Tuning a nanobody against aminodeoxychorismate/anthranilate synthase component 2

The target, from Actinomycetes: MRSLLIDAQDSFVYIIAQYLRTLGGTADVIRSADADGDAINRAGYDLVLLGPGPGTPTDAGHTQLMSHLAIDQAIFGVCLGHQAIAEHFGASIGRADRPMHGKQSSVTHDGSGVFTALPSPLAVTRYHSLAVDPSTVPDELVVSATADDGTIMALRHDHRPIESVQFHPESIGTDFGIEMLRSFVCAHGLTGRGRA

The starting nanobody: QVQLQESGGGLVQAGGSLRLSCAVSGSNVRNLILGWYRQAPGKQREFVASITYLGTTNYRDSVKGRFTISRDNAKNTVYLQMNSLKPEDTAVYYCNAERGGFVGDDGDNQYWGQGTQVTVSS

This is the structural model for those sequences.
């Protein structure tokens, strides 16, 4: 599996890269300012991960990059990347009711996608002041997890290999973070053929 | 613009049942937290029931086991099935939709219907 992670000025992306390497692949990290959709498409990555970062998904360049990636590209979003995926498909991003700076929340989920075979609820770590406006979520995005405060915490595309989480799966305070990534990778066959 | 319209209220004898409906326009109900509130004369509006995006339900203790909230995403409608009604359930019932964990530009995250009267006679 060849993964590319887009760093939006948050070193947490390197922890995610190590998780992906642990799952049995290579993980390249480039800065969002250096991301070129056509070059990424030509390189043929199995997974493109939109990483966390400060500010808005538009200012980071994540949302624009989404528009240039191939239609069949597997994409995973974390925090800011989650917001970029939502925005790309037509949802609005605005202020969270309760900004979070390294606090845990209990998340209820649908038991599918990245949550396959995981208990519900489960604990996650949050670092965000922005959230998806639920009234604007389009039909092709499924809300797959919510926090106790009602915040959308995960999205899944109904037919493209795209999922995202608002929380940080790489945080020590997030239960089953690497298993969520494993489930995404396995569900979309991103390891290619099985390992011997 | 999200709009909510309640129906199904009326007069019913104690022990009876009613089904309230709330038609939602301007957004998909599956993307909202939906709920019912009620207000008796001279009292504050109080929570009755809610249902999340994932179908998790919560109820006021005094209605638990008697009332059931449900949603029909295909019809963009939320329901309140009210069984074993008591005179103390008499109130105007309001449909509510909430943008969970989100704050709109006006500082409000909720939409309200006009209400429907439920009267339970002894």
């Amino acid at each position: 599996m060849r993964s590319l992670l887009i760093d939006a000025q948050d070193s947490f992306v390197y922890i995610i890269a190590q998780y992906l390497r642990t799952l049995g692949g290579t993980a390249d990290v480039i800065r969002s300012a250096d991301a070129d959709g056509d070059a990424i498409n030509r390189a043929g990555y199995d997974l493109v991960l939109l990483g966390p970062g400060p500010g808005t998904p538009t200012d980071a360049g994540h949302t624009q990059l989404m528009s240039h990636l191939a239609i069949d590209q597997a994409i995973f979003g974390v925090c800011l990347g989650h917001q970029a995926i939502a925005e790309h498909f037509g949802a609005s991003i605005g202020r969270a009711d309760r900004p979070m700076h390294g606090k845990q929340s209990s998340v209820t989920h649908d038991g599918s996608g990245v949550f396959t075979a995981l208990p519900s609820p489960l604990a996650v770590t949050r670092y965000h002041s922005l959230a998806v406006d639920p009234s604007t979520v389009p039909d092709e995005l499924v809300v797959s997890a919510t926090a106790d405060d009602g915040t959308i915490m995960a999205l899944r595309h109904d037919h493209r290999p795209i999922e995202s989480v608002q929380f940080h799966p790489e945080s020590i305070g997030t239960d089953f973070g690497i298993e969520m990534l494993r489930s995404f990778v396995c569900a979309h066959g991103l390891t290619g053929r099985g390992r011997a | 613009q999200v709009q909510l319209q309640e129906s199904g209220g009326g007069l019913v004898q104690a022990g009876g049942s009613l089904r309230l409906s709330c038609a939602v326009s301007g957004s998909n109900v599956r993307n909202l937290i939906l709920g019912w509130y009620r207000q008796a004369p001279g009292k504050q509006r109080e929570f009755v029931a809610s249902i999340t995006y994932l179908g998790t339900t919560n109820y006021r203790d005094s209605v638990k086991g008697r009332f059931t909230i449900s949603r029909d995403n295909a019809k963009n409608t939320v329901y309140l099935q009210m069984n074993s009604l008591k005179p103390e359930d008499t109130a105007v019932y309001y449909c509510n939709a909430e943008r969970g964990g989100f704050v709109g530009d006006d500082g409000d995250n909720q939409y309200w219907g006009q209400g429907t009267q439920v009267t339970v006679s002894s």

Residues are numbered sequentially along each chain, without an antibody numbering scheme. The site was a patch of target strands and loops, where the nonpolar Val132, Pro134 and Val143 lay among the acidic Asp97, Asp133, Asp139 and Asp149. The binder's CDR1 loop lay along target residues 134 to 139, CDR2 reached Thr108 and Val143, and CDR3 ran between Arg95 and Pro134.

All structures were computer models, and all binding outcomes were predicted from them rather than measured. Each trial made substitutions in the best design so far, called the template.

Trial 1. N31A replaced a CDR1 asparagine that packed against the target's Pro134 and Val137. The short version for N31A: likely better binding. Ala31 kept Pro134 and traded Val137 for Ile152, while binder Leu32 gained contact with Pro134 and binder Tyr53 lost target Thr146. A methyl group probably suited this nonpolar spot better than a polar amide did. This variant became the template.

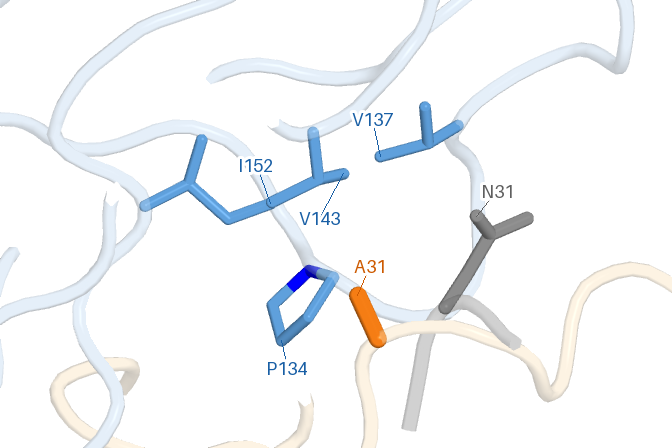
N31A near target Pro134, Val137 and Ile152, with the old side chain gray, the new one orange and target residues blue. Each close-up shows one of several predicted models, with close polar atoms joined by dashes; the text goes by what most predictions agree on, which may be fewer bonds.

Trial 2. R30A and F102R came together. In CDR1, Arg30 had hydrogen-bonded to the target backbone at Val137, Pro138 and Leu141 and formed a salt bridge with Asp139. In CDR3, Phe102 had packed on target Gly94 and the stretch from Ala131 to Pro134. The way I see it, the pair was a large loss for predicted binding. No reliable pose emerged. Removing those polar bonds or putting a charge in the ring's place could each have been responsible. The template stayed.

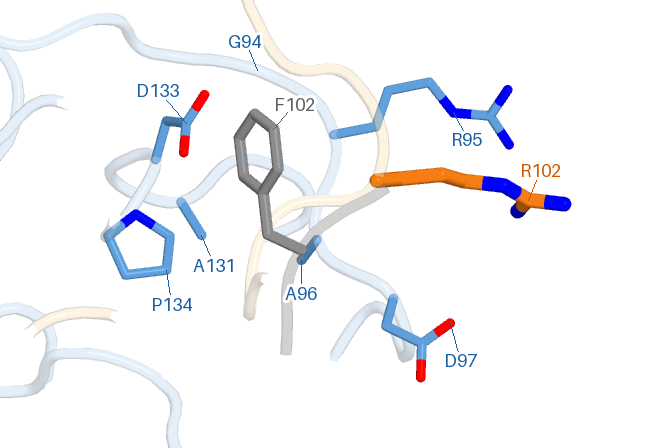
F102R overlaid on the template's pose, near target Gly94, Ala131, Asp133 and Pro134.

Trial 3. A31Y enlarged the alanine touching target Pro134 and Ile152, and F102R again replaced the ring lying on Ala131 to Pro134. Here is the call for this pair: predicted binding was sharply down. The model could not place the binder with confidence. Tyrosine may have crowded a small space, but F102R prevented a separate verdict on it. Neither was kept.

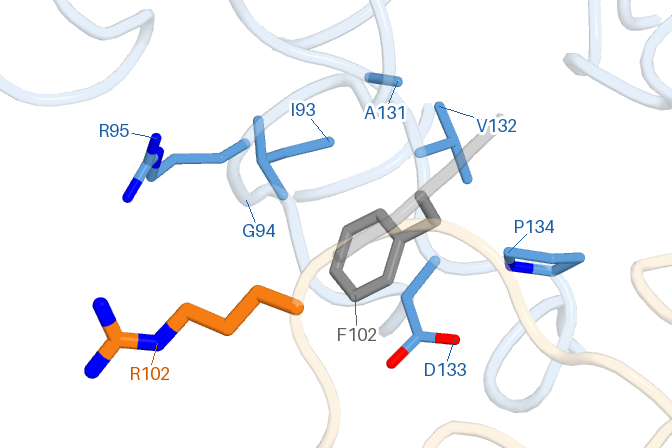
F102R superimposed on the template's pose, beside target Ile93, Gly94, Val132 and Pro134.

Trial 4. R99F replaced a CDR3 arginine that formed a salt bridge with target Asp133 and packed on Pro134 and Ser135. The short version: likely much worse binding. Phe99 retained the packing but could not pair with the aspartate, and binder Leu32 lost its contacts with Pro134 and Ser135. This single substitution suggested that packing alone could not make up for the positive charge. Arg99 stayed.

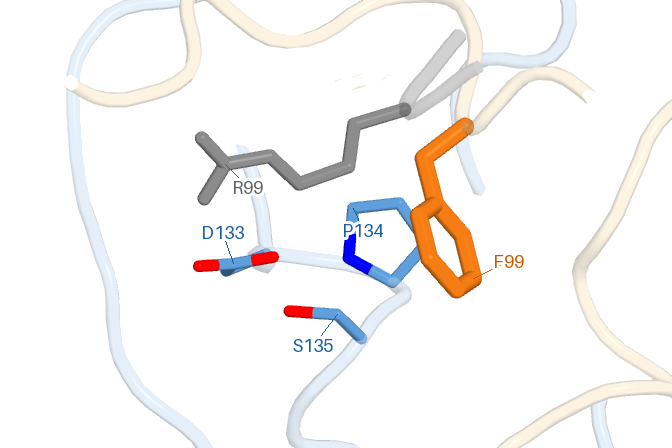
R99F beside target Asp133, Pro134 and Ser135.

Trial 5. G101Y and F102Y altered adjacent CDR3 residues. Gly101 had made backbone-to-backbone hydrogen bonds with target Asp97 and Asp149, and Phe102 had rested on Gly94 and Ala131 to Pro134. As I see it, the two tyrosines were a heavy loss for predicted binding. The pose became uncertain. A ring at 101 may have obstructed the close backbone approach, or the added hydroxyl at 102 may have fitted poorly. Both were discarded.

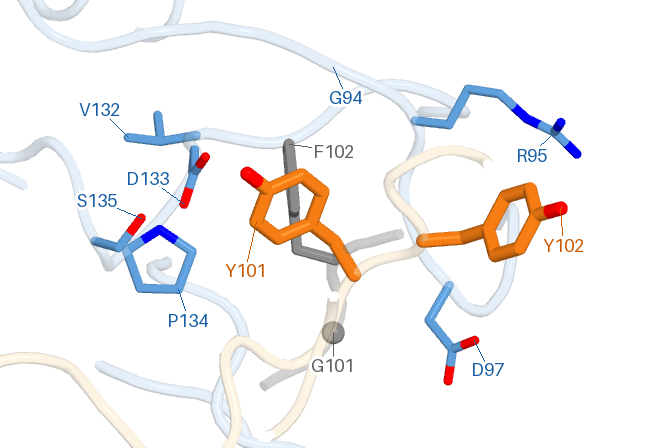
G101Y and F102Y laid onto the template's pose, near target Arg95, Asp97, Val132 and Pro134.

Trial 6. F102S removed the ring from target Gly94 and Ala131 to Pro134. V103Y replaced the next CDR3 residue, a valine that packed on target Asp97 and bonded backbone to backbone with Arg95. The call here: predicted binding was far down. No dependable pose was found. Serine could hardly cover the same surface, and a ring one position along apparently did not compensate. The template was unchanged.

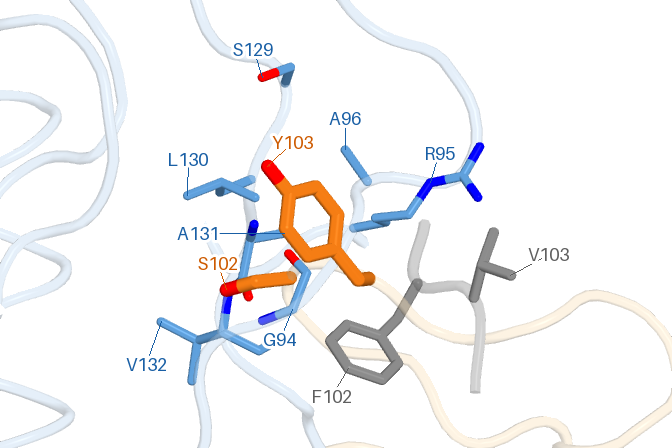
F102S and V103Y overlaid on the template's pose, near target Gly94, Arg95, Ala131 and Val132.

Trial 7. G101R replaced the glycine bonded to the backbone of target Asp97 and Asp149, and Y111F removed the hydroxyl from a CDR3 tyrosine that only grazed Ser135. In short, binding was likely much worse. The binder had no convincing placement. Despite the nearby aspartates, I would suspect the arginine, since Tyr111 made so little contact, but the two were not separated. Neither was carried forward.

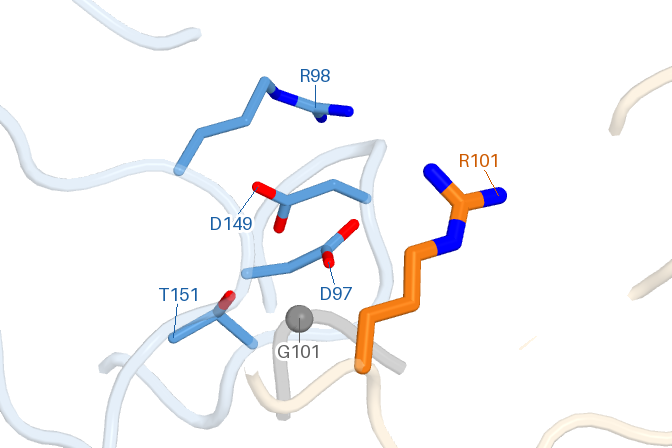
G101R near target Asp97, Arg98, Asp149 and Thr151.

Trial 8. N28G removed a CDR1 side chain that packed on target Thr136 in the template. V103Q replaced the valine that touched target Asp97 and bonded to the backbone of Arg95. The way I see it, the pair was a gain for predicted binding. Gly28 only brushed Pro134 and Ser135. Gln103 kept the backbone bond and added packing and a further hydrogen bond with Arg95. A long, neutral polar side chain plausibly suited that arginine, although Gly28 may also have helped. Both entered the template.

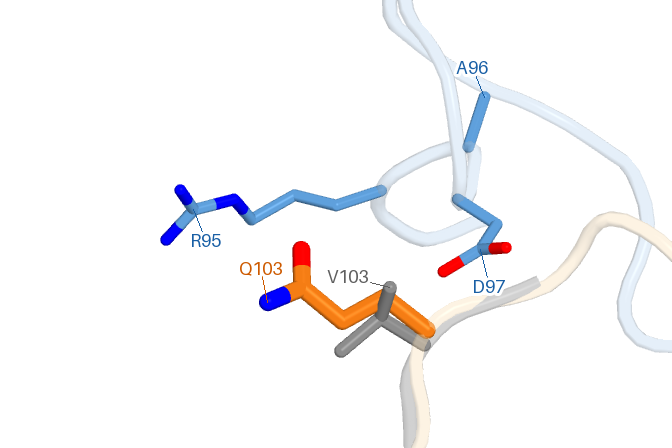
V103Q beside target Arg95, Ala96 and Asp97.

Trial 9. Q103R put a positive charge in place of the glutamine that packed on and hydrogen-bonded to target Arg95. Here is the call for Q103R: predicted binding was about flat. Arg103 kept the backbone bond and formed a salt bridge with Asp97, and binder Arg30 regained its bridge to Asp139. However, the new charge sat close to the positive Arg95, so attraction and repulsion may have cancelled. The template kept Gln103.

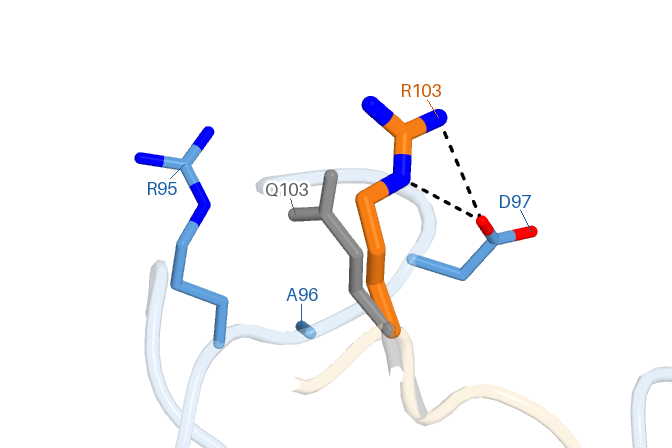
Q103R beside target Arg95, Ala96 and Asp97.

Trial 10. R99K exchanged the arginine paired with target Asp133, and G101K replaced the glycine bonded to the backbone of Asp97 and Asp149. The short version for the two lysines: likely worse binding. Lys99 kept the salt bridge and hydrogen-bonded to Ser135. Lys101 kept its backbone bonds, packed on both its partners and formed a salt bridge with Asp97. Binder Gln103 lost its extra hydrogen bond to Arg95, but the contacts did not clearly explain the decline. The template stood.

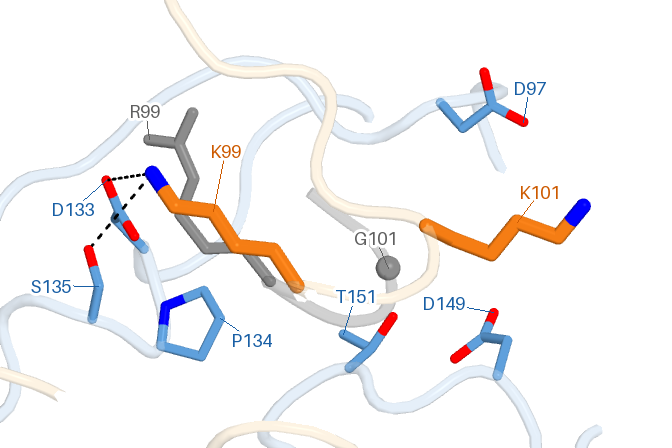
R99K and G101K near target Asp97, Asp133, Ser135 and Asp149.

Trial 11. G100V enlarged a CDR3 glycine that lightly touched target Pro134 and Asp149 to Thr151, while F102A removed the ring packed on Ala131 to Pro134. To my eye, this was a major loss for predicted binding. The model settled on no trustworthy pose. Alanine probably left the ring's surface uncovered, and the branched valine may have strained the loop. Both were dropped.

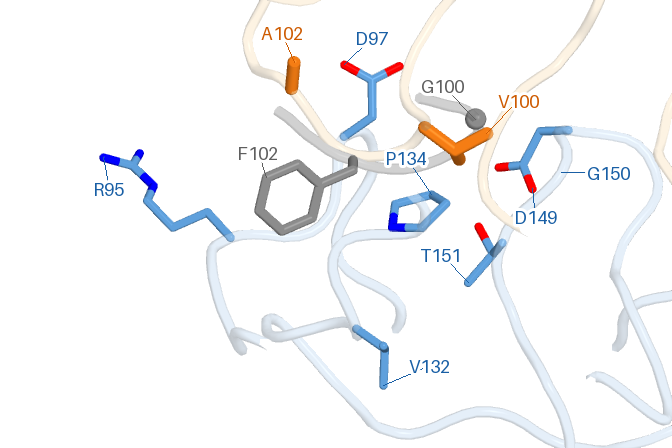
G100V and F102A laid onto the template's pose, near target Val132, Pro134, Asp149 and Gly150.

Trial 12. R30S shortened the arginine that hydrogen-bonded to the target backbone at Pro138 and Leu141. L54F enlarged a CDR2 leucine packed on target Thr108, His109, Ala145 and Thr146. The call for this pair: predicted binding was steeply down. The binder's position was left unresolved. Serine was probably too short to reach that backbone, and phenylalanine may have fitted the leucine's space badly. The template remained.

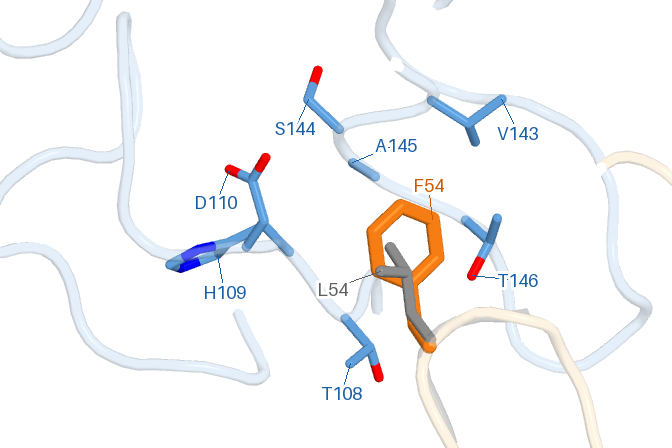
L54F superimposed on the template's pose, near target Thr108, His109, Ala145 and Thr146.

Trial 13. R99S replaced the partner of target Asp133, and G100S added a side chain to the glycine skimming Pro134 and Asp149 to Thr151. The short version: likely far worse binding. No reliable complex was modelled. Loss of the charge at 99 would fit the R99F result, though Ser100 may have added to the cost. Neither was kept.

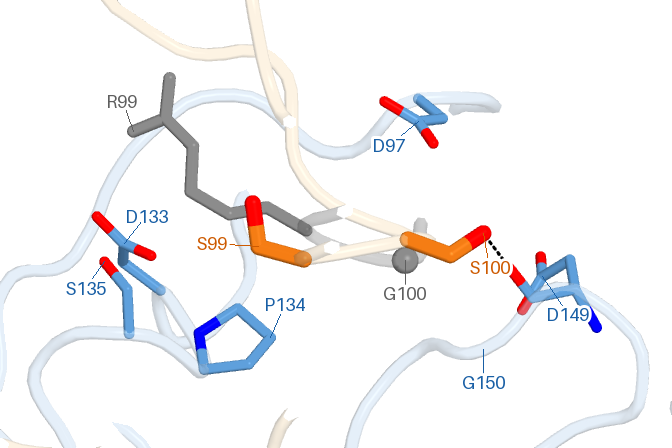
R99S and G100S near target Asp133, Pro134, Asp149 and Gly150.

Trial 14. R30S again replaced the arginine bonded to the backbone of target Pro138 and Leu141, and F102W enlarged the ring on Gly94 and Ala131 to Pro134. The way I see it, this was a large loss for predicted binding. Trp102 kept all the phenylalanine's partners and added Ile93, whereas Ser30 made no stable contact. That pointed toward the missing arginine bonds, without showing that tryptophan was harmless. The template stayed.

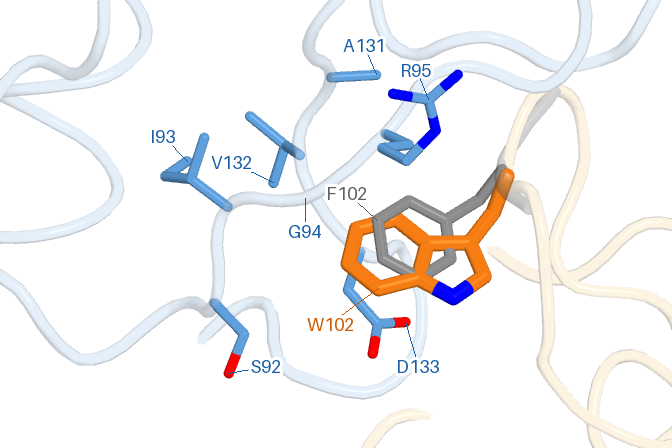
F102W near target Ile93, Gly94, Ala131 and Val132.

Trial 15. R99N replaced the arginine paired with target Asp133, and G101Y replaced the glycine bonded to the backbone of Asp97 and Asp149. Here is the call: predicted binding was far down. The pose could not be trusted. A neutral amide could not form the salt bridge, and the tyrosine may have crowded the loop. Both were set aside.

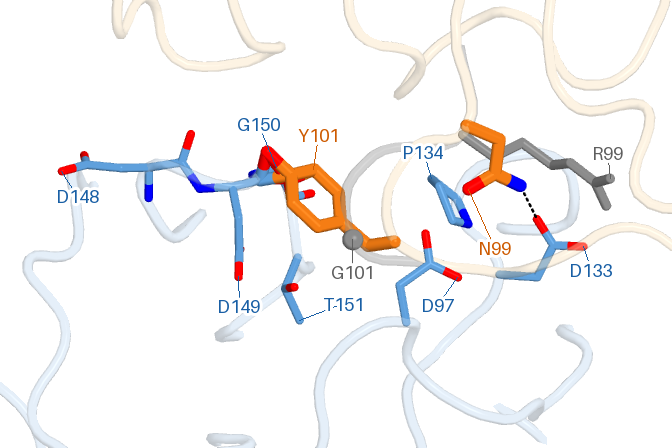
R99N and G101Y near target Asp97, Asp133, Pro134 and Asp149.

Trial 16. I33V trimmed a CDR1 isoleucine that packed on target Gly150, and G104A added a methyl group to a CDR3 glycine with no consistent target contact. The short version for this pair: likely better binding. Val33 only grazed Asp149 and Gly150, and Ala104 still had no steady partner. Binder Thr56 gained packing on target Asp148, while Gln103 lost its extra hydrogen bond to Arg95. The contacts explained little, though the loops may have settled more comfortably. This variant became the template.

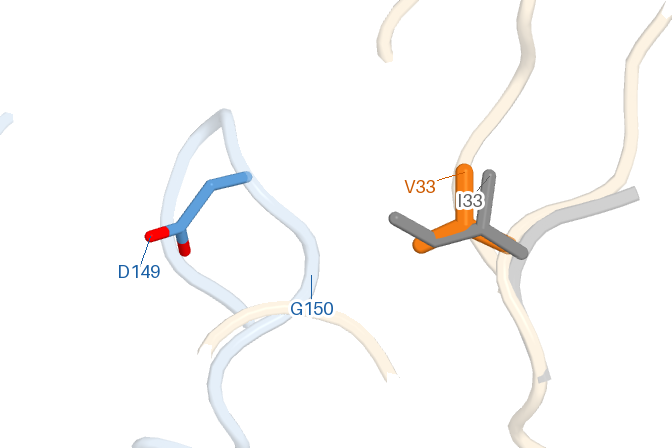
I33V beside target Asp149 and Gly150.

Trial 17. R99A removed the side chain paired with target Asp133, and G101F put a ring on the glycine bonded to the backbone of Asp97 and Asp149. As I see it, the pair was a severe loss for predicted binding. No credible pose emerged. As in trial 15, lost charge and added bulk were both plausible causes. The template was retained.

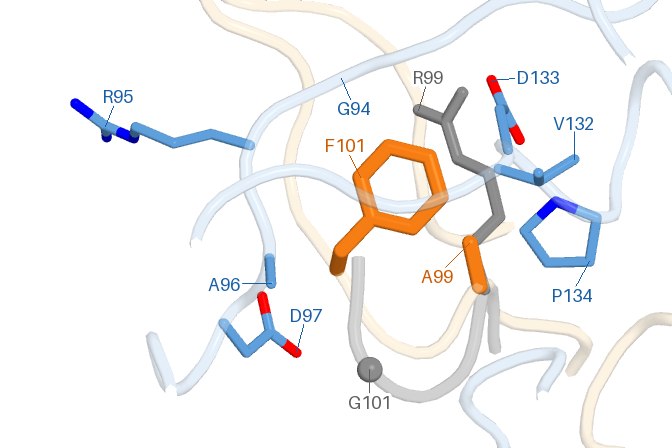
R99A and G101F near target Arg95, Asp97, Asp133 and Pro134.

Trial 18. R30F replaced the arginine bonded to the target backbone at Val137, Pro138 and Leu141, and F102N replaced the ring on Gly94 and Ala131 to Pro134. The call here: predicted binding was sharply down. The model gave no dependable placement. Phenylalanine had no side-chain hydrogen-bond donors and asparagine offered little nonpolar surface, so both positions probably suffered. Neither was carried forward.

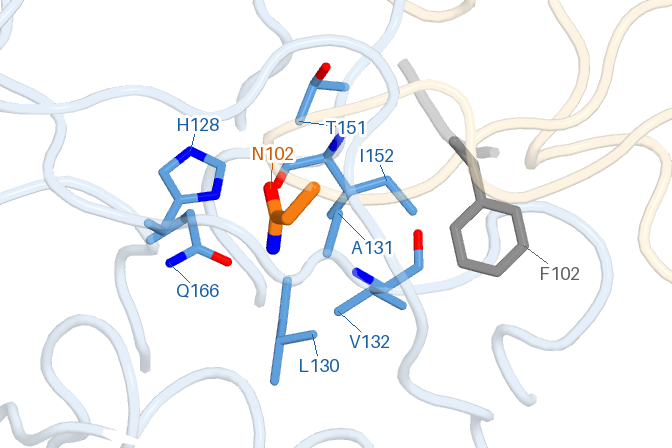
F102N overlaid on the template's pose, near target Leu130, Ala131, Val132 and Ile152.

The best design was the template from trial 16, carrying N28G, N31A, I33V, V103Q and G104A. Its interface was modelled with confidence, and it was predicted to bind far better than the starting nanobody.

Its sequence: QVQLQESGGGLVQAGGSLRLSCAVSGSGVRALVLGWYRQAPGKQREFVASITYLGTTNYRDSVKGRFTISRDNAKNTVYLQMNSLKPEDTAVYYCNAERGGFQADDGDNQYWGQGTQVTVSS

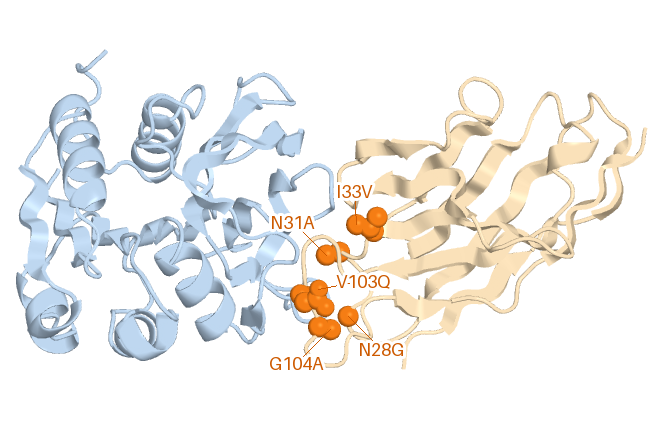
The final complex, with the target pale blue, the binder pale orange and the side chains that differ from the start as orange spheres.

For this target, the predictions favored a CDR3 with arginine at 99 to pair with target Asp133, glycine at 101 with its backbone against Asp97 and Asp149, and phenylalanine at 102 covering Gly94 and Ala131 to Pro134. Glutamine or arginine served about equally at 103, bonded to the backbone of Arg95. In CDR1, they favored arginine at 30 to reach the target backbone from Val137 to Leu141, with a small alanine at 31 and Leu32 resting on Pro134. In CDR2, Tyr53 packed on target Val143, Leu54 lay against Thr108, His109, Ser144 and Ala145, and Thr56 met Thr108 and Asp148.

The predictions argued against removing the charge at binder position 99, enlarging the glycines at 100 and 101, or replacing Arg30 or Phe102. Only the first warning had a single substitution behind it, as the others came from pairs. Extra salt bridges did not by themselves improve predicted binding. The predicted gains came from modest substitutions around those core residues, with the core left intact.